An arginine on a loop of the target, a YdhG-like domain-containing protein, reaches between two helices of a 63-residue minibinder. Nearby, the target offers strands rich in tyrosine and a second basic patch. All structures here are computer models of target and binder together, and every outcome is a prediction drawn from them, not a measurement.

Target sequence: MKPTAGDVDEFLAKTSPEQRRRDAETMTAILREITGREPVLWGSIVGFGACHYRYPTGTEGDSPILAFAARKKATTVYLLDGIDAHTGDLATLGPHQTGRGCLYLGDVDATDRAVLRSLLAESYRRVVDNAVPGAEITVTD

Starting binder: NIPIFEYFFATDEMESAIDRNDKKELLRIMKKYPWMSLDYIEEMAEFYGDPLFIEALNLLKSQ

The predicted pose of the binder on its target:
Amino acid sequence: MKPTAGDVDEFLAKTSPEQRRRDAETMTAILREITGREPVLWGSIVGFGACHYRYPTGTEGDSPILAFAARKKATTVYLLDGIDAHTGDLATLGPHQTGRGCLYLGDVDATDRAVLRSLLAESYRRVVDNAVPGAEITVTD
Amino acid sequence: NIPIFEYFFATDEMESAIDRNDKKELLRIMKKYPWMSLDYIEEMAEFYGDPLFIEALNLLKSQ
Repeated sequence: MKPTAGDVDEFLAKTSPEQRRRDAETMTAILREITGREPVLWGSIVGFGACHYRYPTGTEGDSPILAFAARKKATTVYLLDGIDAHTGDLATLGPHQTGRGCLYLGDVDATDRAVLRSLLAESYRRVVDNAVPGAEITVTD
Repeated sequence: NIPIFEYFFATDEMESAIDRNDKKELLRIMKKYPWMSLDYIEEMAEFYGDPLFIEALNLLKSQ
């Protein structure tokens, strides 16, 4: 997947309903702080940083290092190091659901902000350090 | 086992199709990824609870 052209501030301003927009603004601020990077659109995904991944099967591509998407049902937070890496923080995070490789937040403000930041910072560190099991990762931006 | 980055892309595409109420596209995405098991699709259907997702899943099962 590749970054797309677009004004992120304009995209976030159009996010609805207000709950999704407020959460997107909060996530953007948190991820900017953790990564030191400005947000970039990858379609409808708001991404921070970029990497190239390769699996032993030959599957490879590009991805943001940390990302979220404002969705109808929840804010989807993408954890490229997997959910199982974060069992401890997830236990104290507050209300959430998980999928494979993603965290669903109905209300970012209902989470423990320090726990959320810790979880995201750890995921960032693992991706940047090429420490994601089963993948070879090269930071590209 | 299953590449996390590929889940990333599949999740984005399916959520976008649900937001657009596009059952045909949702079904196309379900078939696009050869690693996508019925178990995974059923877990997502339970999470979303959306009639569109359920309808697409039922069509997939009938094939």

The binder's first helix lies across target Tyr53, Tyr78 and Leu80 and runs on to Arg71. Its third helix meets target Lys73, Gln97 and Tyr104, and both helices touch Arg100, the loop arginine. Each step makes substitutions in the binder and is compared with the baseline, the best design so far.

The first step, F47V, leaves predicted affinity about the same. In the third helix, binder Phe47 rests against target Lys73, Gln97 and Tyr104. The smaller valine keeps the latter two but no longer reaches the lysine, so the full ring appears dispensable. The starting design remains the baseline.

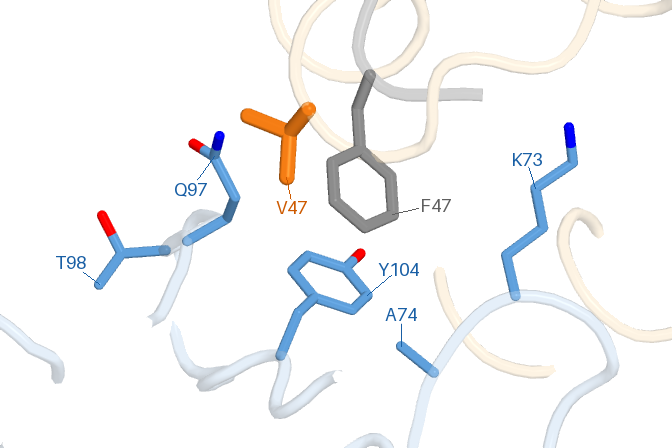
F47V near target Lys73, Gln97 and Tyr104, with the old side chain gray, the new one orange and target residues blue. Here and below, any dashes link polar atoms that lie close in one sampled model; some don't hold up in repeat predictions, and the text doesn't count them.

With E6Q, the modelled interaction is essentially unchanged. Binder Glu6, in the first helix, hydrogen bonds to target Tyr53, whereas the neutral glutamine leans on target Thr59. Neither the charge nor that bond seems essential, and the baseline stands.

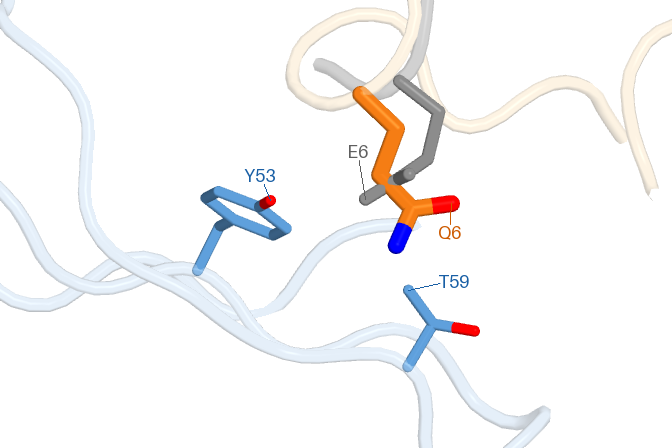
E6Q beside target Tyr53 and Thr59.

S16D also comes out level in the prediction. Binder Ser16, further along the first helix, only grazes target Arg71, and aspartate forms a salt bridge with it. An exposed ion pair may gain little over its partners' interactions with water. The substitution is not kept.

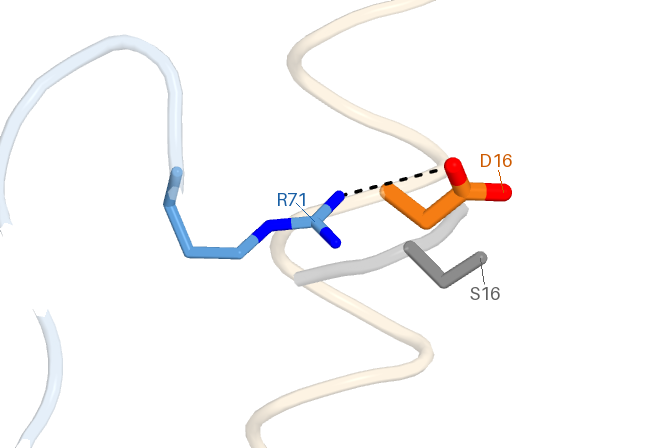
S16D beside target Arg71.

Pairing Y7E with Y48F makes no appreciable difference to predicted affinity. Binder position 7 still touches target Arg100 but loses its hydrogen bond, and no salt bridge replaces it. In the third helix, position 48 gives up its backbone hydrogen bond and most of its contact with target Lys73. The baseline keeps both tyrosines.

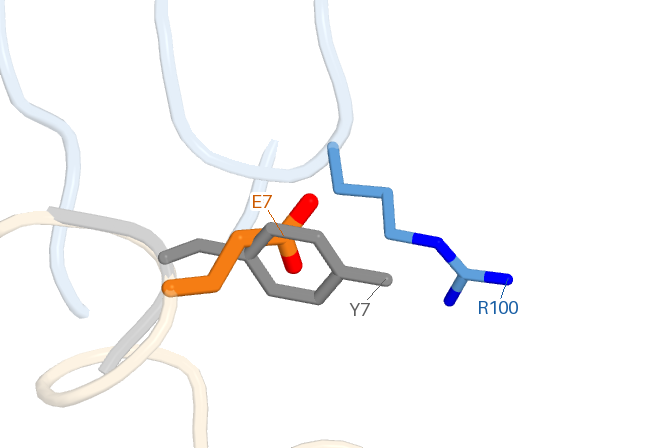
Y7E beside target Arg100.

After F8N, the design is expected to bind about as well as before. Binder Phe8, in the first helix, lies against target Tyr78 and Leu80. Asparagine keeps the tyrosine, leaves the leucine and hydrogen bonds to the backbone of target Gly101. The new polar bond may offset the lost hydrophobic contact, and the baseline stays.

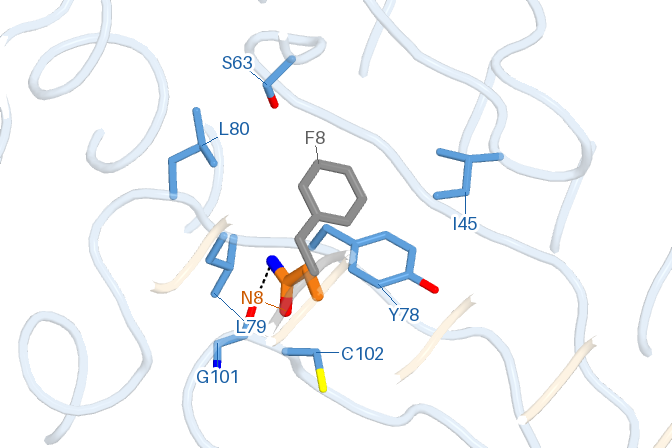
F8N among target Tyr78, Leu80 and Gly101.

S16D returns alongside F47H, and the modelled interaction holds steady. This time binder Asp16 merely brushes target Arg71, so its earlier salt bridge is not dependable. Binder His47 stays against target Gln97 and Tyr104, adding a hydrogen bond to the glutamine and a backbone bond to Lys73. Neither substitution is retained.

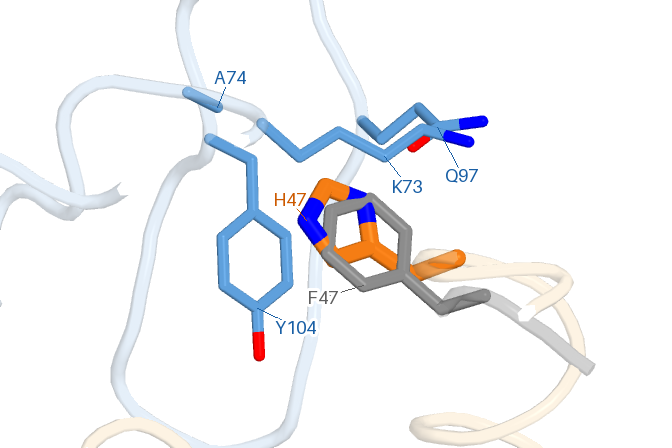
F47H near target Lys73, Gln97 and Tyr104.

With F9E and Y40D together, predicted affinity increases. Binder Phe9 simply touches target Met1, while glutamate keeps that contact and hydrogen bonds to the Met1 backbone and to target Tyr53. In the third helix, binder Asp40 replaces a ring lying against target Arg100 with a salt bridge. Both put a carboxylate near suitable partners, but this step cannot divide the credit. The pair enters the baseline.

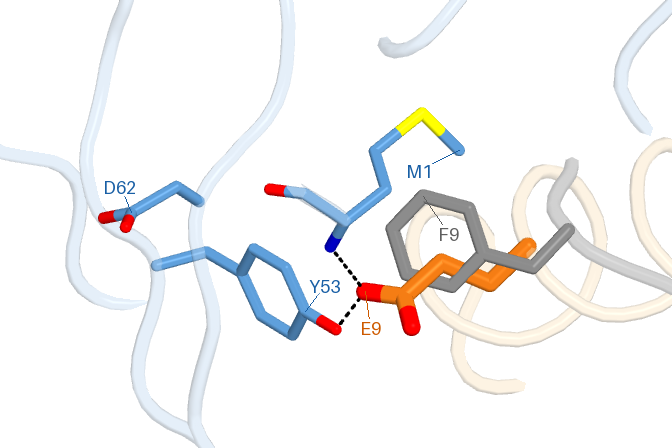
F9E beside target Met1 and Tyr53.

The combination of E9Q and E15R comes out behind in the prediction. Binder Gln9 keeps the bond to target Tyr53 but loses Met1. At position 15 of the first helix, a glutamate salt-bridged to target Arg71 becomes an arginine that touches Ser44 and brings its positive charge close to Arg71. Repulsion is a plausible cause, though the substitutions are not tested separately. Both are dropped.

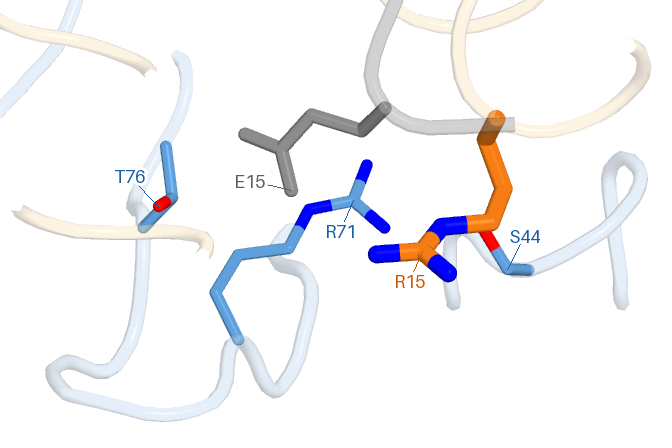
E15R beside target Ser44 and Arg71.

Under F5L and E43D, the modelled interaction gets weaker. Binder Phe5 is well embedded in this baseline, meeting target Cys51, Tyr53, Tyr55, Ser63, Leu80, Ala135 and Ile137. Leucine keeps Tyr53 and Ser63 and finds Met1, but loses the rest, along with a backbone bond to Tyr55. Binder position 43 goes from skimming target Thr98 and Gly99 to no lasting contact. The lost ring is the likelier cause, though unproven, and the baseline is unchanged.

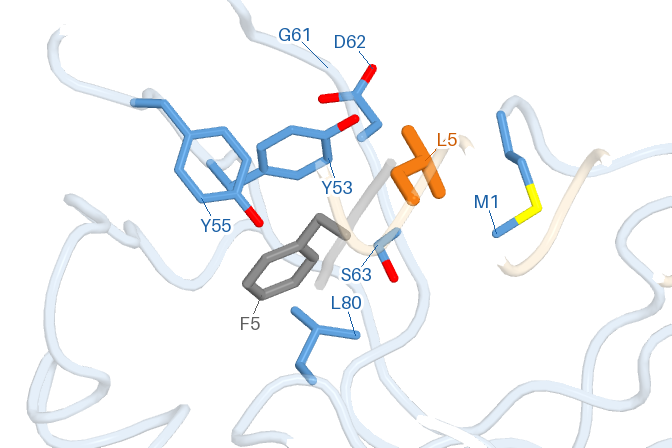
F5L among target Tyr53, Tyr55, Ser63 and Leu80.

I4E is expected to give a weaker binder. At the start of the first helix, binder Ile4 nestles against target Leu80, Gly82 and Gly101, and its backbone hydrogen bonds to Tyr55. Glutamate only skims these residues, and the backbone bond disappears. This largely nonpolar surface probably cannot repay the cost of stripping water from a charge, so isoleucine stays.

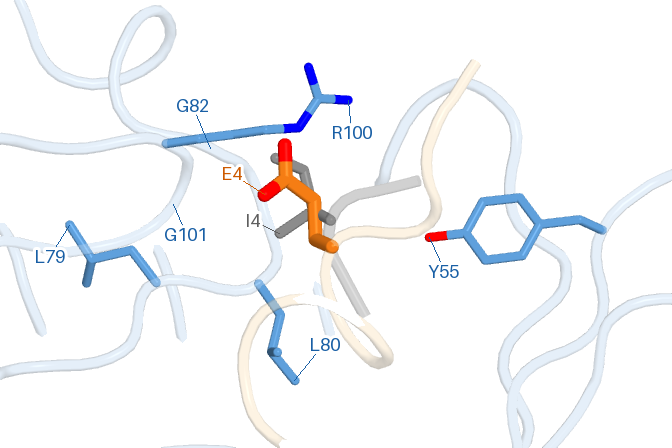
I4E near target Tyr55, Leu80, Gly82 and Gly101.

With E15Y, predicted affinity decreases. Binder Tyr15 touches target Arg71 and hydrogen bonds to Tyr104, but the salt bridge to the arginine is gone. Binder Ile4 also loses its backbone bond to target Tyr55, suggesting that the bulky ring shifts the helix. Tyrosine is not adopted.

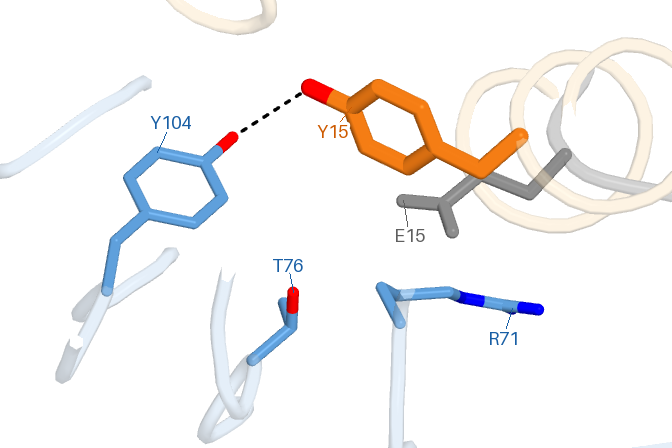
E15Y beside target Arg71 and Tyr104.

E6D falls behind in the prediction. In this baseline, binder Glu6 rests on target Thr59, which the shorter aspartate hardly reaches. Binder Phe5 next door loses target Cys51 and its backbone bond to Tyr55. Aspartate is a poor helix former and may unsettle this turn, so the baseline keeps glutamate.

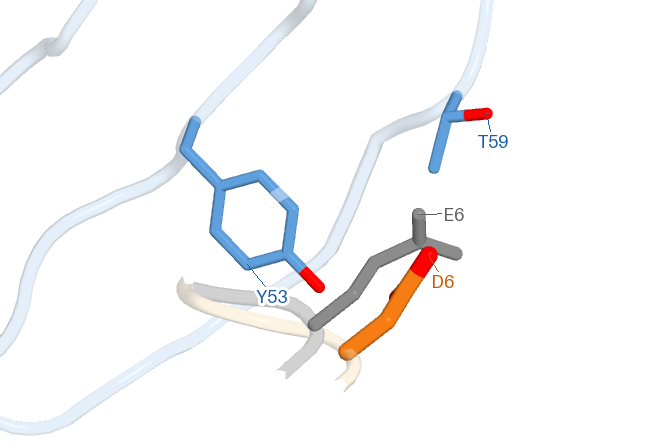
E6D beside target Tyr53 and Thr59.

I2F is expected to make a stronger binder. Position 2 lies in the binder's opening loop and contacts target Arg100 both before and after. An aromatic face can attract the arginine's positive charge in a way that isoleucine cannot, which may explain the gain. Elsewhere, binder Asn1 reaches target Pro133, and binder Thr11 hydrogen bonds to target Tyr78. Phe2 joins the baseline.

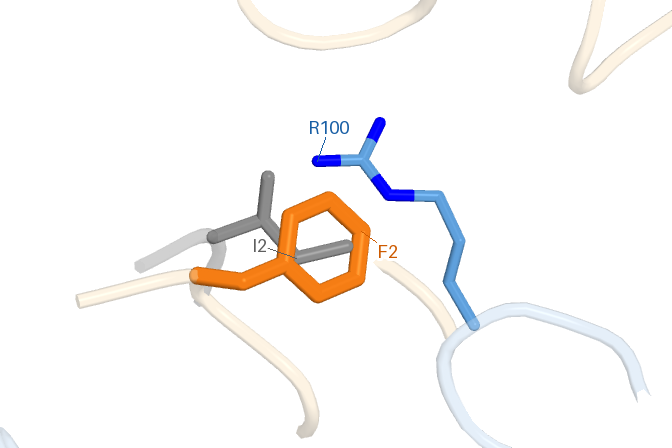
I2F beside target Arg100.

With F8M, predicted affinity increases by a large margin. Methionine keeps the ring's contacts with target Met1, Ile45, Pro64, Tyr78 and Leu80, giving up Ala67. Meanwhile binder Tyr7 gains a hydrogen bond to target Tyr104, and binder Asp12 bonds to the side chain and backbone of target Ser44. A flexible hydrophobic chain may fill this pocket while letting the helix settle better than a rigid ring does. Asparagine, which earlier brought no gain, lacks that nonpolar reach. Met8 is carried forward.

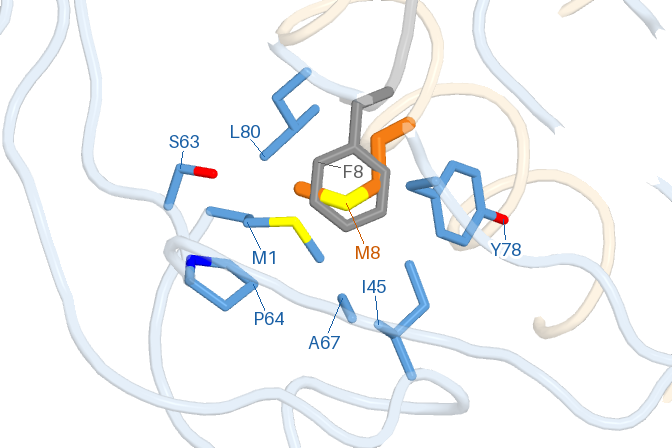
F8M among target Met1, Ile45, Pro64, Tyr78 and Leu80.

The modelled interaction gets stronger with E15Q. Binder Gln15 stays against target Ser44 and Arg71, exchanging the salt bridge for a hydrogen bond. The amide may be cheaper to shield from water than a carboxylate. Together with the arginine and tyrosine results, this suggests a preference for a medium-sized hydrogen bond acceptor, with no need for charge. Gln15 becomes part of the baseline.

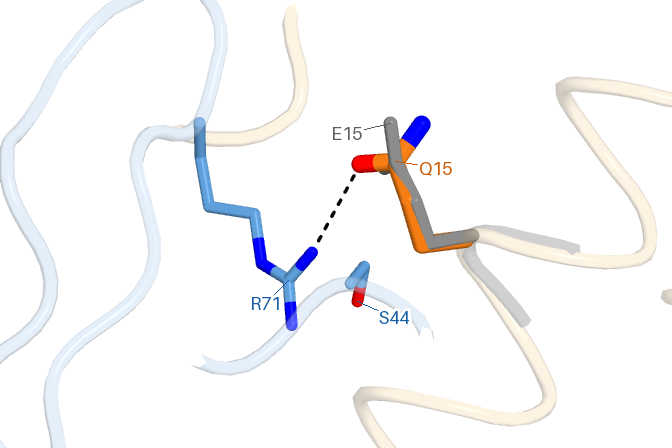
E15Q beside target Ser44 and Arg71.

E9A leaves predicted affinity much where it was. By now binder Glu9 has lost its hydrogen bonds and simply touches target Met1, which alanine also does. The carboxylate therefore seems to add little in this background, although it stays in the baseline.

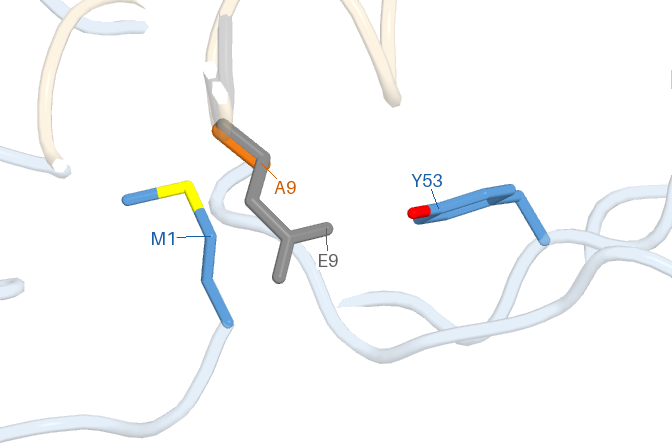
E9A beside target Met1 and Tyr53.

E6T draws level with the baseline in the prediction and is not kept. Binder Thr6 touches target Tyr53 instead of Thr59. Threonine is also short and not a strong helix former, so neither property alone accounts for the aspartate result, which the contacts leave partly unexplained.

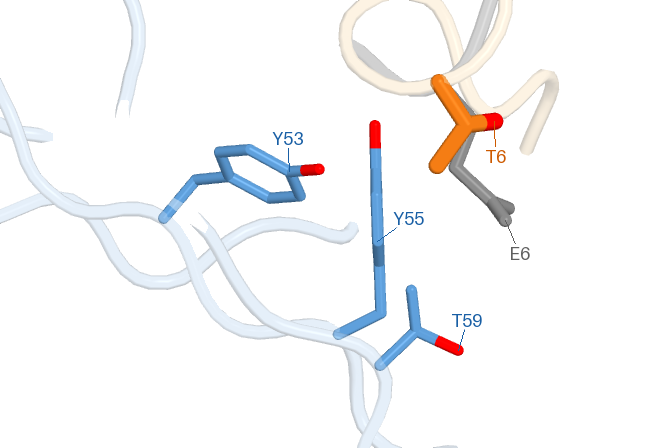
E6T near target Tyr53, Tyr55 and Thr59.

With D50F, the modelled interaction weakens. Binder Asp50, in the loop after the third helix, lightly touches target Lys72, while phenylalanine finds no stable partner. Binder Gly49 also loses its backbone bond to that lysine. The substitution may rearrange the loop and remove a favorable charge near the basic patch, and it is discarded.

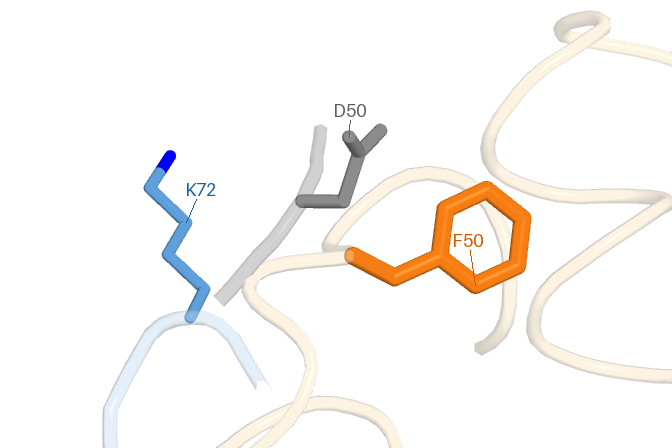
D50F near target Lys72.

E43I has no clear effect on predicted affinity. Binder Glu43 now lies against target Tyr104 and hydrogen bonds to it, whereas isoleucine only brushes Tyr104 and Thr98. That bond appears to be worth little, and the baseline is retained.

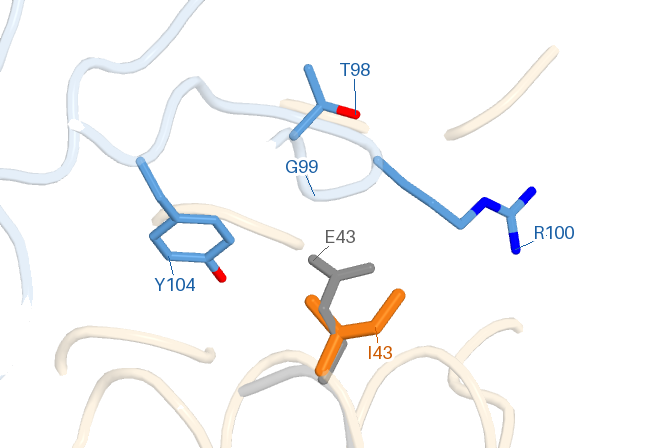
E43I near target Thr98 and Tyr104.

The best design overall carries I2F, F8M, F9E, E15Q and Y40D. It is expected to be a much stronger binder than the starting design, and its modelled interface is a confident one.

Final binder: NFPIFEYMEATDEMQSAIDRNDKKELLRIMKKYPWMSLDDIEEMAEFYGDPLFIEALNLLKSQ

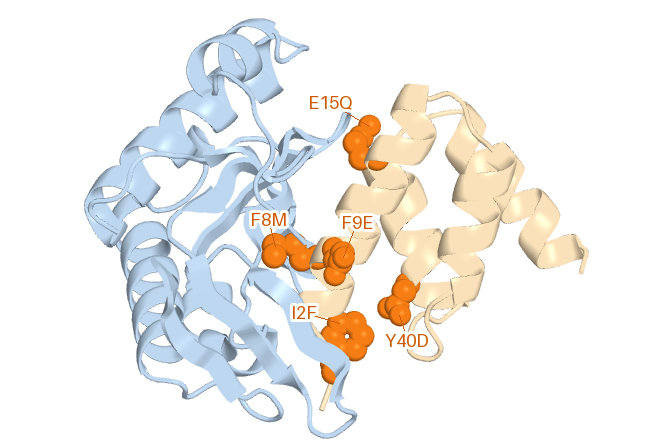
The final complex, with the target pale blue, the binder pale orange and side chains that differ from the start shown as orange spheres.

Against this target, the predictions favor an interface carried by the binder's first helix. They favor a hydrophobic side chain at position 4 against target Leu80 and Gly101, probably an aromatic ring at position 5 among Tyr53, Tyr55 and Ile137, and above all a flexible methionine at position 8 between Ile45, Pro64, Tyr78 and Leu80. Target Arg100 is best served by an aromatic residue at binder position 2 and possibly an aspartate at 40, while target Arg71 prefers a neutral glutamine at 15.

Binder positions 9, 16, 43 and 47 tolerate several side chains with little predicted effect. The choices to avoid are glutamate at 4, aspartate at 6, a bulky ring at 15 or 50, and probably leucine at 5 or a positive charge facing target Arg71.